The target is a thioredoxin-like fold domain-containing protein from Comamonadaceae, represented by this sequence: MISHARRAICAGLLLSAAFSAGAQTSPAALPVARALPDELAAALHRGQPLVVMVSLEGCPFCRIARQSHLLPMFRDGFPIVQVDMRSAQSVRDLEGRMTTHDALVQRWRVSIAPTLLFIGPSGREVAERMEGAYQPDFYGPYLEDRLEKARLSIRHSKGKVGSFSDR

The starting design is a 74-residue minibinder: MSEEIIEKFNKKHEDKLKKYGAVELVFTEKGGVYIIYARKKDGTFVVVGYFYRSIEDIENNKDYILSTVKSLVQ

The two are predicted to dock like this:
């Protein structure tokens, strides 16, 4: 079983996981996006895309995708943040400017709940979005395919074969 | 209009909807949230999608919507 401390929110935050198991019990929710440039930088440092789950409160398809797929991945350390449709919560966008979750959703032209974005270098999407969630037999394989494509795109953008010295 | 969008979707995908046991898709809207329902042959409804602000993208999401109808209606 994976320890609760290892499932604490984002790595950069995560010295807080060393504070107390009680405050850092196994997350029942994804971390809400607060500063996308920082969250993205942490993901890219690990060679992963940042997965952004756009969620709508009260949507059972969002709950299924989160509980069956995204929360287990997050608990295993995968970089995932949640952006909430209709939410006025403040967030720093990929360009470093303050905005709200709702304004991001509108800017991204996301309308169906849930939607996953796969963000890579320079804040660009590096794999096709996953729109909608109800296909329990196929959601996991589709997600893994998107993550592999995103990782390949990230490796390609960091340079060619033999360019290890320019990280 | 949203009614015209859903009617166009229903017409375009009528054969698949019928195959899956649905007569048509309909929607309700409140506070910018659109809930898409499949009306079954027996007159009952099942929720098949959630959209925020508009359903203009429903055709772009046809594979998801139709798969959900198949899974939940059929």
């Amino acid at each position: 079983m994976i320890s609760h401390a290892r499932r604490a929110i984002c790595a950069g935050l995560l010295l807080s996981a060393a504070f107390s198991a009680g405050a850092q019990t196994s997350p029942a929710a994804l971390p809400v996006a607060r500063a996308l440039p920082d969250e993205l930088a942490a993901a890219l440092h690990r060679g992963q895309p940042l997965v952004v789950m756009v969620s709508l409160e009260g949507c059972p398809f969002c709950r299924i995708a989160r509980q069956s797929h995204l929360l287990p991945m997050f608990r295993d350390g995968f970089p995932i943040v949640q952006v909430d449709m209709r939410s006025a919560q403040s967030v720093r966008d990929l360009e470093g400017r303050m905005t709200t979750h709702d304004a991001l959703v509108q800017r991204w032209r996301v309308s169906i709940a849930p939607t996953l974005l796969f963000i890579g270098p320079s804040g660009r999407e590096v794999a096709e979005r996953m729109e909608g969630a109800y296909q329990p037999d196929f959601y996991g394989p589709y997600l893994e395919d998107r993550l592999e494509k995103a990782r390949l795109s990230i490796r390609h953008s960091k340079g060619k074969v033999g360019s290890f010295s320019d990280r | 209009m949203s009614e015209e969008i859903i009617e166009k979707f229903n017409k375009k995908h009528e054969d698949k909807l019928k195959k899956y046991g649905a007569v048509e898709l309909v929607f309700t809207e409140k506070g910018g949230v659109y809930i898409i329902y499949a009306r079954k042959k027996d007159g009952t409804f099942v929720v098949v999608g959630y959209f925020y602000r508009s359903i203009e993208d429903i055709e772009n999401n046809k594979d998801y919507i139709l798969s959900t109808v198949k899974s939940l209606v059929q």

The site consists largely of loops. The binder's third strand forms backbone hydrogen bonds with target Ser111 and Ala113, and its side chains reach target Leu56, Cys59, Pro60, Phe61, Met85, Arg86 and Asp102. Its second helix lies across target Ile112 and the loop from Glu131 to Gln135. All structures and binding effects described here are computed, not measured. Each design is made from the parent, the best binder so far, and compared with it.

The first design carries L72S, replacing a leucine in the second helix that rests against target Phe61 and Tyr134. According to the prediction, the binder becomes neither better nor worse at holding the target. Ser72 makes no lasting contact, which suggests that the leucine's packing contributes little. The parent is unchanged.

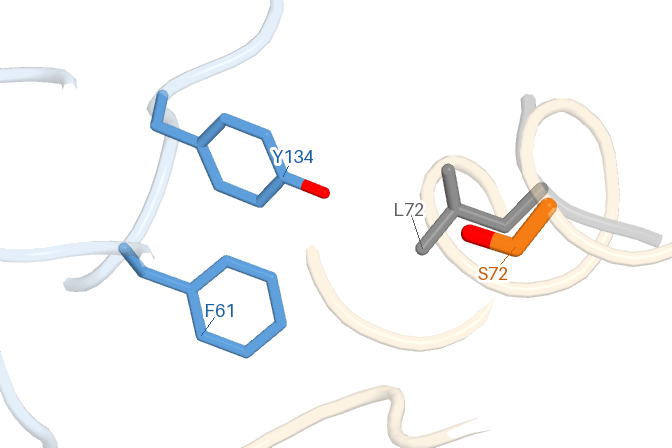
L72S beside target Phe61 and Tyr134, with the old side chain in gray, the new one in orange and target residues in blue. Dashes in these pictures mark polar contacts in a single prediction; the text follows the consensus of the predictions, so the two can differ.

Y52K and Y64V alter two binder tyrosines together. Tyr52, on the third strand, lies against target Met85 and Arg86 and hydrogen-bonds to Asp102, while Tyr64, on the second helix, covers target Ile112, Gly132, Ala133 and Tyr134. So edited, the binder is predicted to bind far less strongly, and the parent stays. No reliable bound arrangement emerges, so contacts cannot apportion the loss.

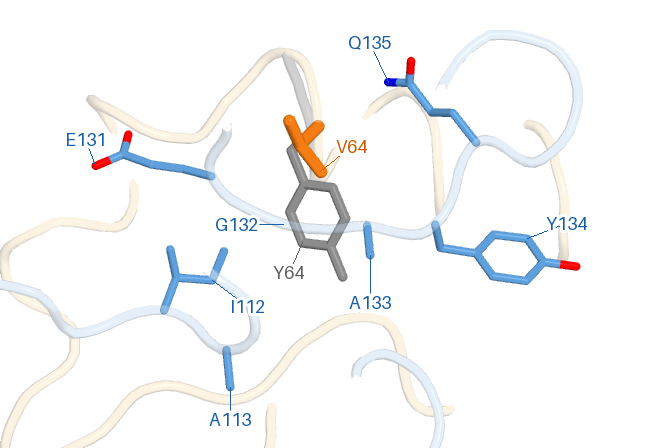
Y64V, overlaid on the parent's pose, near target Ile112, Gly132, Ala133 and Tyr134.

The next design combines Y52E, at the same tyrosine, with V48I, at a strand valine that grazes target Phe61. One would expect this variant to bind much more weakly than the parent, and it is set aside. Its placement is uncertain, but glutamate plausibly sacrifices aromatic packing while bringing a negative charge near target Asp102.

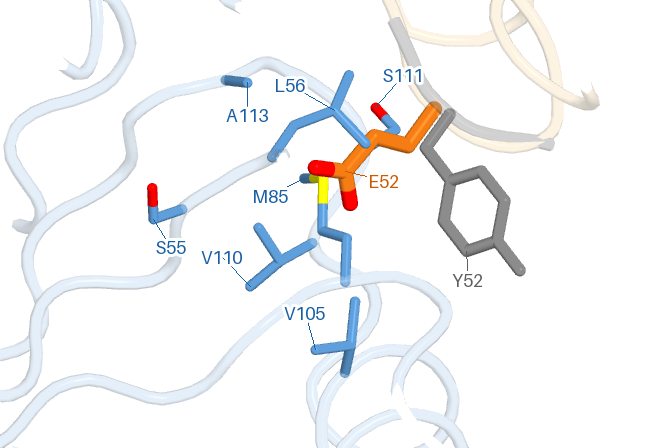
Y52E, overlaid on the parent's pose, near target Leu56, Met85, Val105 and Ser111.

N60K replaces an asparagine in the second helix that has no persistent partner on the target. The prediction is that this makes the binder better at holding the target. Lys60 forms a salt bridge with target Glu131, the likely source of the gain, and binder Ser71 acquires a hydrogen bond to target Gln135. This design becomes the parent.

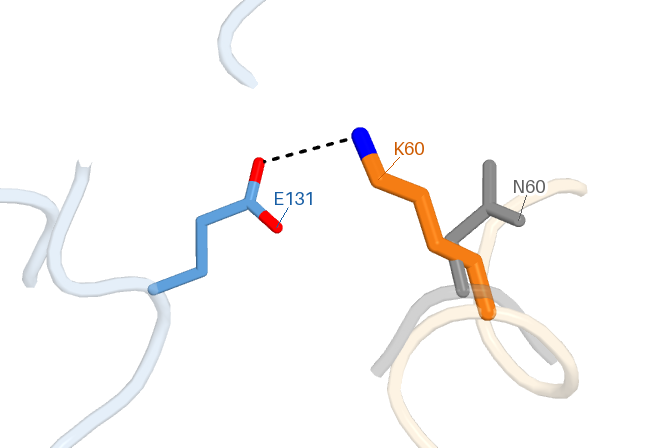
N60K beside target Glu131.

V33H changes a second-strand valine that sits against target Leu56 and Arg86, and V48R accompanies it at the edge of target Phe61. With both substitutions, modelled binding is far weaker, and neither is kept. The complex cannot be placed with confidence. Larger polar side chains may fit poorly beside these hydrophobic residues, but either change could be responsible.

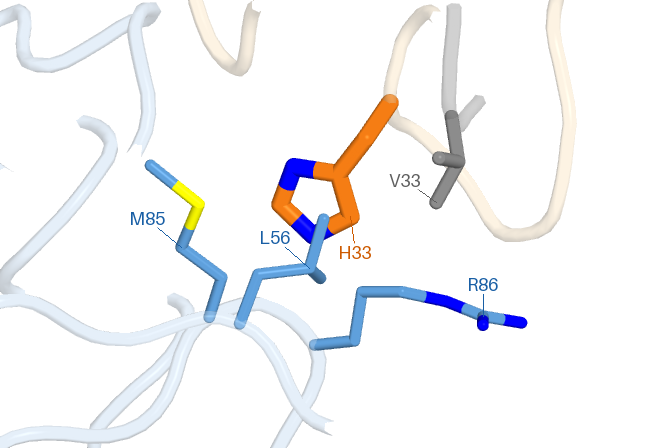
V33H, overlaid on the parent's pose, near target Leu56, Met85 and Arg86.

G49A adds a methyl group to a third-strand glycine that only brushes target Phe61. Compared with the parent, the variant is expected to bind more tightly, and it is carried forward. Ala49 is likewise in marginal contact, so the contacts do not explain the gain. Alanine may steady the strand by restricting its backbone.

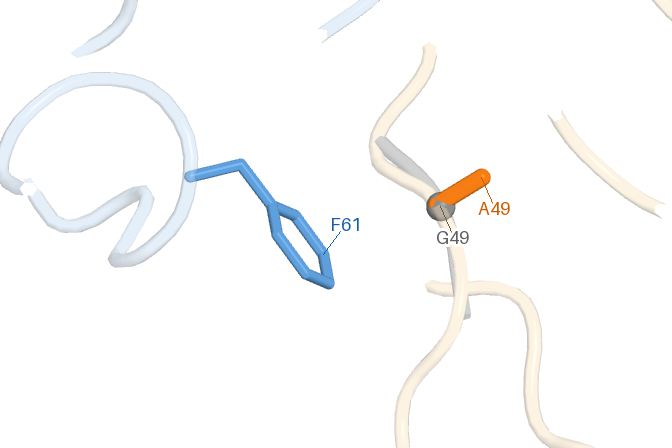
G49A beside target Phe61.

N61R replaces a helix asparagine that leans on target Ile112. According to the prediction, it loosens the binder's hold. Arg61 still meets Ile112 and forms a salt bridge with target Glu131, while binder Tyr64 gains a hydrogen bond to the backbone of target Ala133. Binder Lys60, however, loses its bridge, suggesting that the neighbouring cations compete for one carboxylate. The parent is retained.

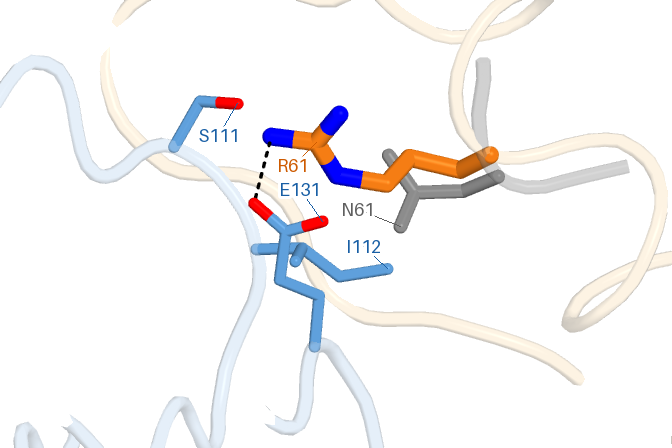
N61R with target Ser111, Ile112 and Glu131.

D57A removes a loop aspartate that hydrogen-bonds to target Ser111. Edited in this way, the binder is predicted to bind about as strongly as before, and the parent stands. Ala57 scarcely reaches the serine. The lost bond may be worth little because water can replace it.

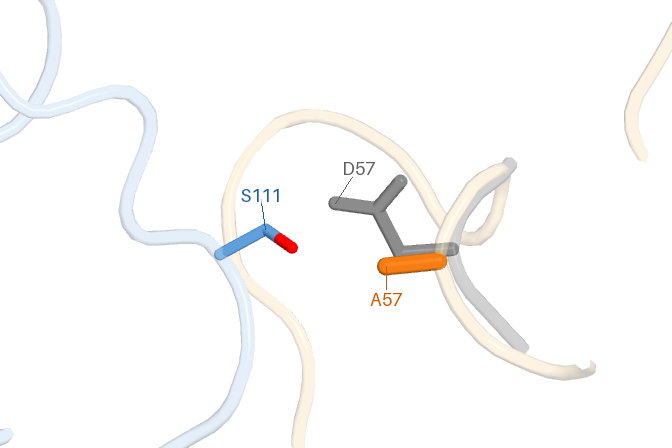
D57A beside target Ser111.

G31D puts an acid in place of a loop glycine at the fringe of target Arg86. One would expect this variant to bind about as tightly as the parent. Despite the complementary charges, Asp31 makes only glancing contact and no salt bridge, which may explain the indifference. It is not adopted.

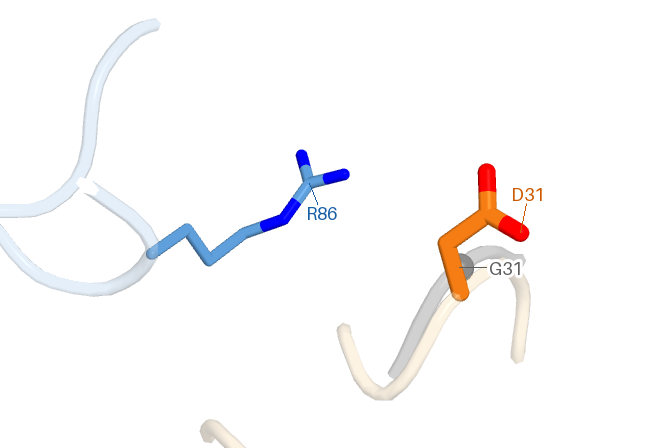
G31D beside target Arg86.

V47M and Y52I both alter the third strand, where Val47 meets target Phe61 and Tyr52 meets target Met85, Arg86 and Asp102. The pair is computed to make the binder worse at holding the target, and is dropped. Met47 preserves the Phe61 contact, and the backbone of binder Gly31 gains a hydrogen bond to Arg86. Ile52 still meets Met85 and pairs with target Ser111 but loses Arg86 and Asp102, a plausible cause that this design does not isolate.

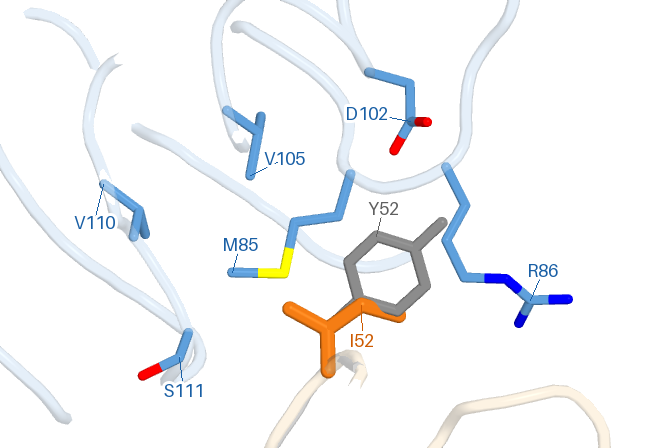
Y52I with target Met85, Arg86, Asp102 and Ser111.

F51A removes a third-strand ring lying on target Ser111 and Ile112, while S71P replaces the helix serine bonded to target Gln135. Given both changes, the binder is predicted to bind much less strongly, so the parent remains. Ala51 hardly reaches its neighbours, Pro71 touches Gln135 without the hydrogen bond, and binder Lys60 loses its salt bridge. Lost packing and a helix distorted by proline could each contribute.

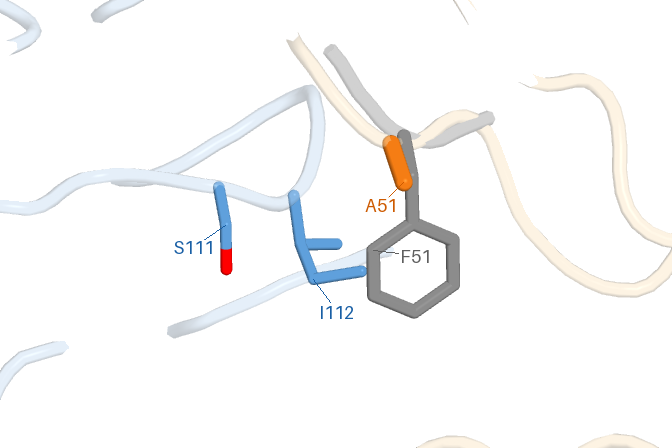
F51A beside target Ser111 and Ile112.

V48I now appears alone, at the valine bordering target Phe61. Relative to the parent, expected binding is about equally tight, and valine is retained. Ile48 also just skims the ring. This tolerance points to Y52E as the main liability in the earlier pair, although the parent has since changed.

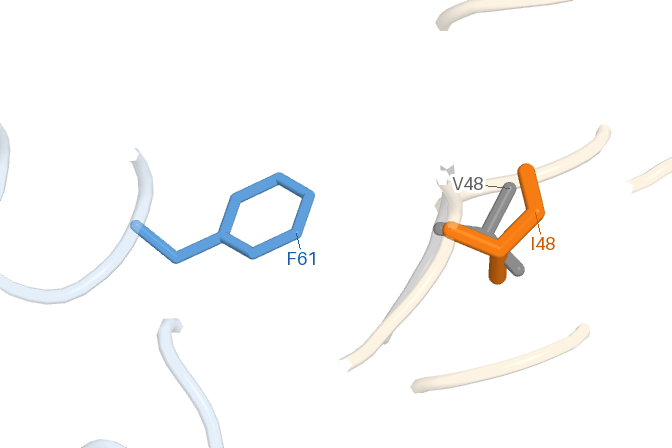
V48I beside target Phe61.

Y64V and S71R change the second helix, where Tyr64 covers target Ile112 and Gly132 to Tyr134, and Ser71 bonds to target Gln135. According to the prediction, the pair strengthens the binder's hold, and both enter the parent. Val64 gives up Ile112 but keeps the other contacts, while Arg71 lies against target Pro136. The helix may sit more comfortably along this loop, though neither substitution can be credited alone. Valine's acceptability here also casts suspicion on Y52K in the earlier pairing.

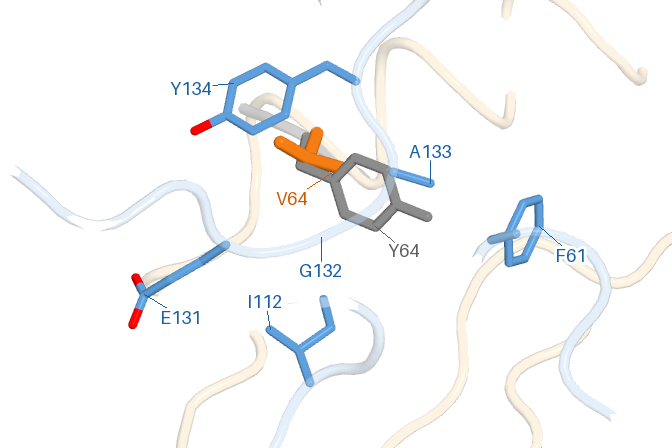
Y64V with target Ile112, Gly132, Ala133 and Tyr134.

N61H revisits the asparagine next to target Ile112. With this substitution, the binder is modelled to bind about as strongly, leaving the parent in place. His61 adds contact with target Glu131, but binder Asp57 loses its hydrogen bond to target Ser111. Unlike arginine, histidine spares the salt bridge of binder Lys60, which may be why it is tolerated.

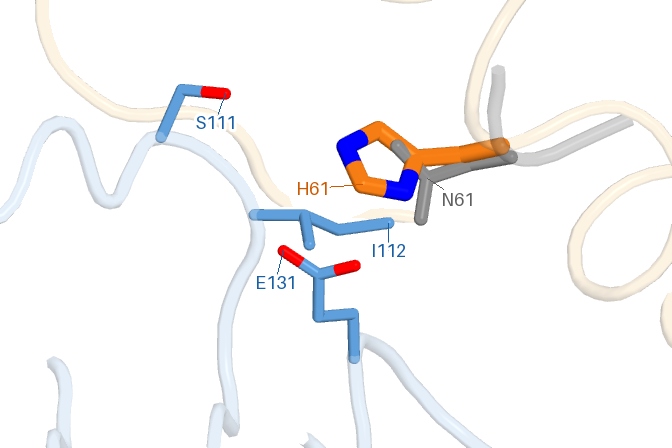
N61H with target Ser111, Ile112 and Glu131.

V33D introduces a charge where valine contacts target Leu56 and Arg86. One would expect the variant to bind far more weakly than the parent, and it is discarded. Asp33 does form a salt bridge with Arg86, the backbone of binder Gly32 bonds to that arginine, and binder Tyr52 reaches target Val105 and Gln106. These gains apparently cannot repay the lost Leu56 packing and the cost of stripping water from a carboxylate.

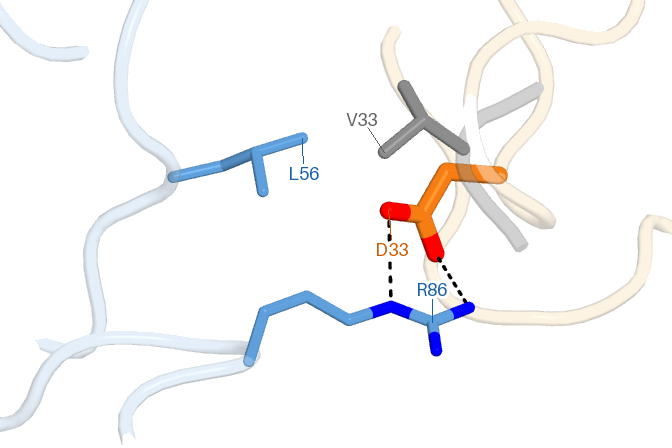
V33D beside target Leu56 and Arg86.

Y50S shortens a third-strand tyrosine nestled against target Leu56, Cys59, Pro60 and Phe61. The computed effect is a poorer hold on the target, so the tyrosine stays. Ser50 retains only Cys59 and the backbone bond to target Ala113. The binder shifts, gaining contacts with target Pro60 and Ala133 but losing others with Phe61, Arg86 and Asp102. The ring therefore seems to fix the binder's position.

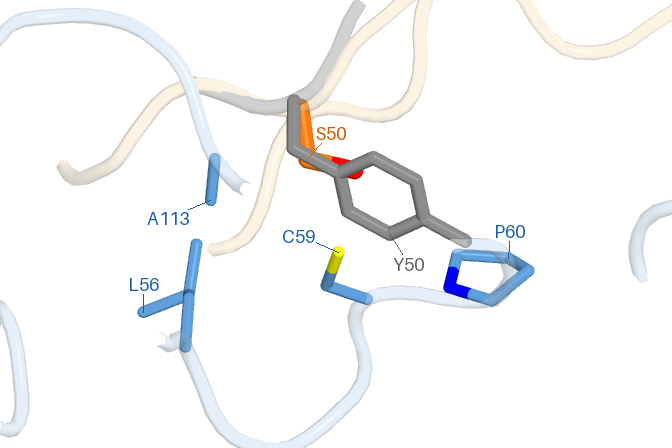
Y50S, with the old binder overlaid on the new pose, near target Leu56, Cys59, Pro60 and Ala113.

Y52S changes only the tyrosine engaging target Met85, Arg86 and Asp102. Thus edited, the binder is predicted to bind less strongly, and the parent is kept. Ser52 maintains the backbone pairing and hydrogen-bonds to Arg86 but no longer reaches Asp102. Target Arg86 also loses contact with binder Val33 and lies near the like charge of binder Arg53, suggesting that the tyrosine organises this corner of the interface.

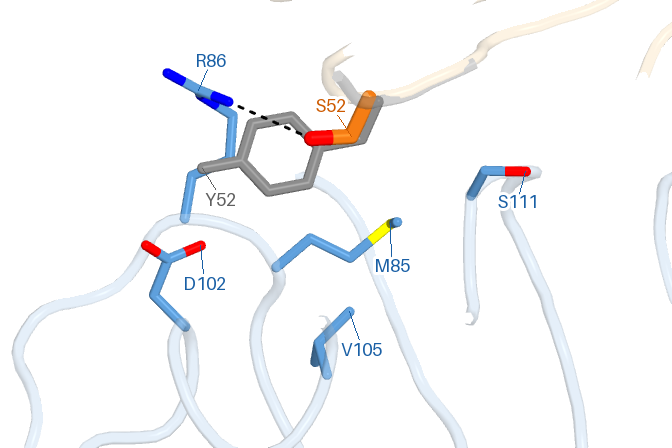
Y52S with target Met85, Arg86, Asp102 and Ser111.

The best design overall carries G49A, N60K, Y64V and S71R, and is predicted to bind far better than the start: MSEEIIEKFNKKHEDKLKKYGAVELVFTEKGGVYIIYARKKDGTFVVVAYFYRSIEDIEKNKDVILSTVKRLVQ

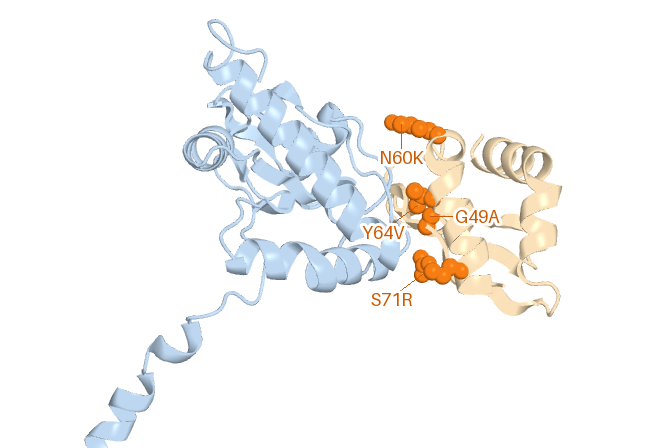
The final complex, with the target in pale blue, the binder in pale orange and side chains that differ from the start as orange spheres.

Against this target, the predictions favor a strand paired with target Ser111 and Ala113 and furnished with aromatic side chains. Binder Tyr50 covers the hydrophobic patch around target Pro60, binder Tyr52 spans target Met85 and Asp102, and binder Phe51 probably contributes at target Ile112, although it is never changed alone. They also favor a compact nonpolar residue at binder position 33, alanine over glycine at 49, a lysine at 60 facing target Glu131, and binder Val64 together with Arg71.

Binder positions 31, 48, 57 and 72 tolerate the single substitutions examined. The predictions argue against an acid at 33, a small polar residue at 50, small or charged residues at 52, an arginine at 61 competing with Lys60, and possibly proline in the second helix. A new salt bridge appears useful only when it leaves existing packing and charge pairs intact.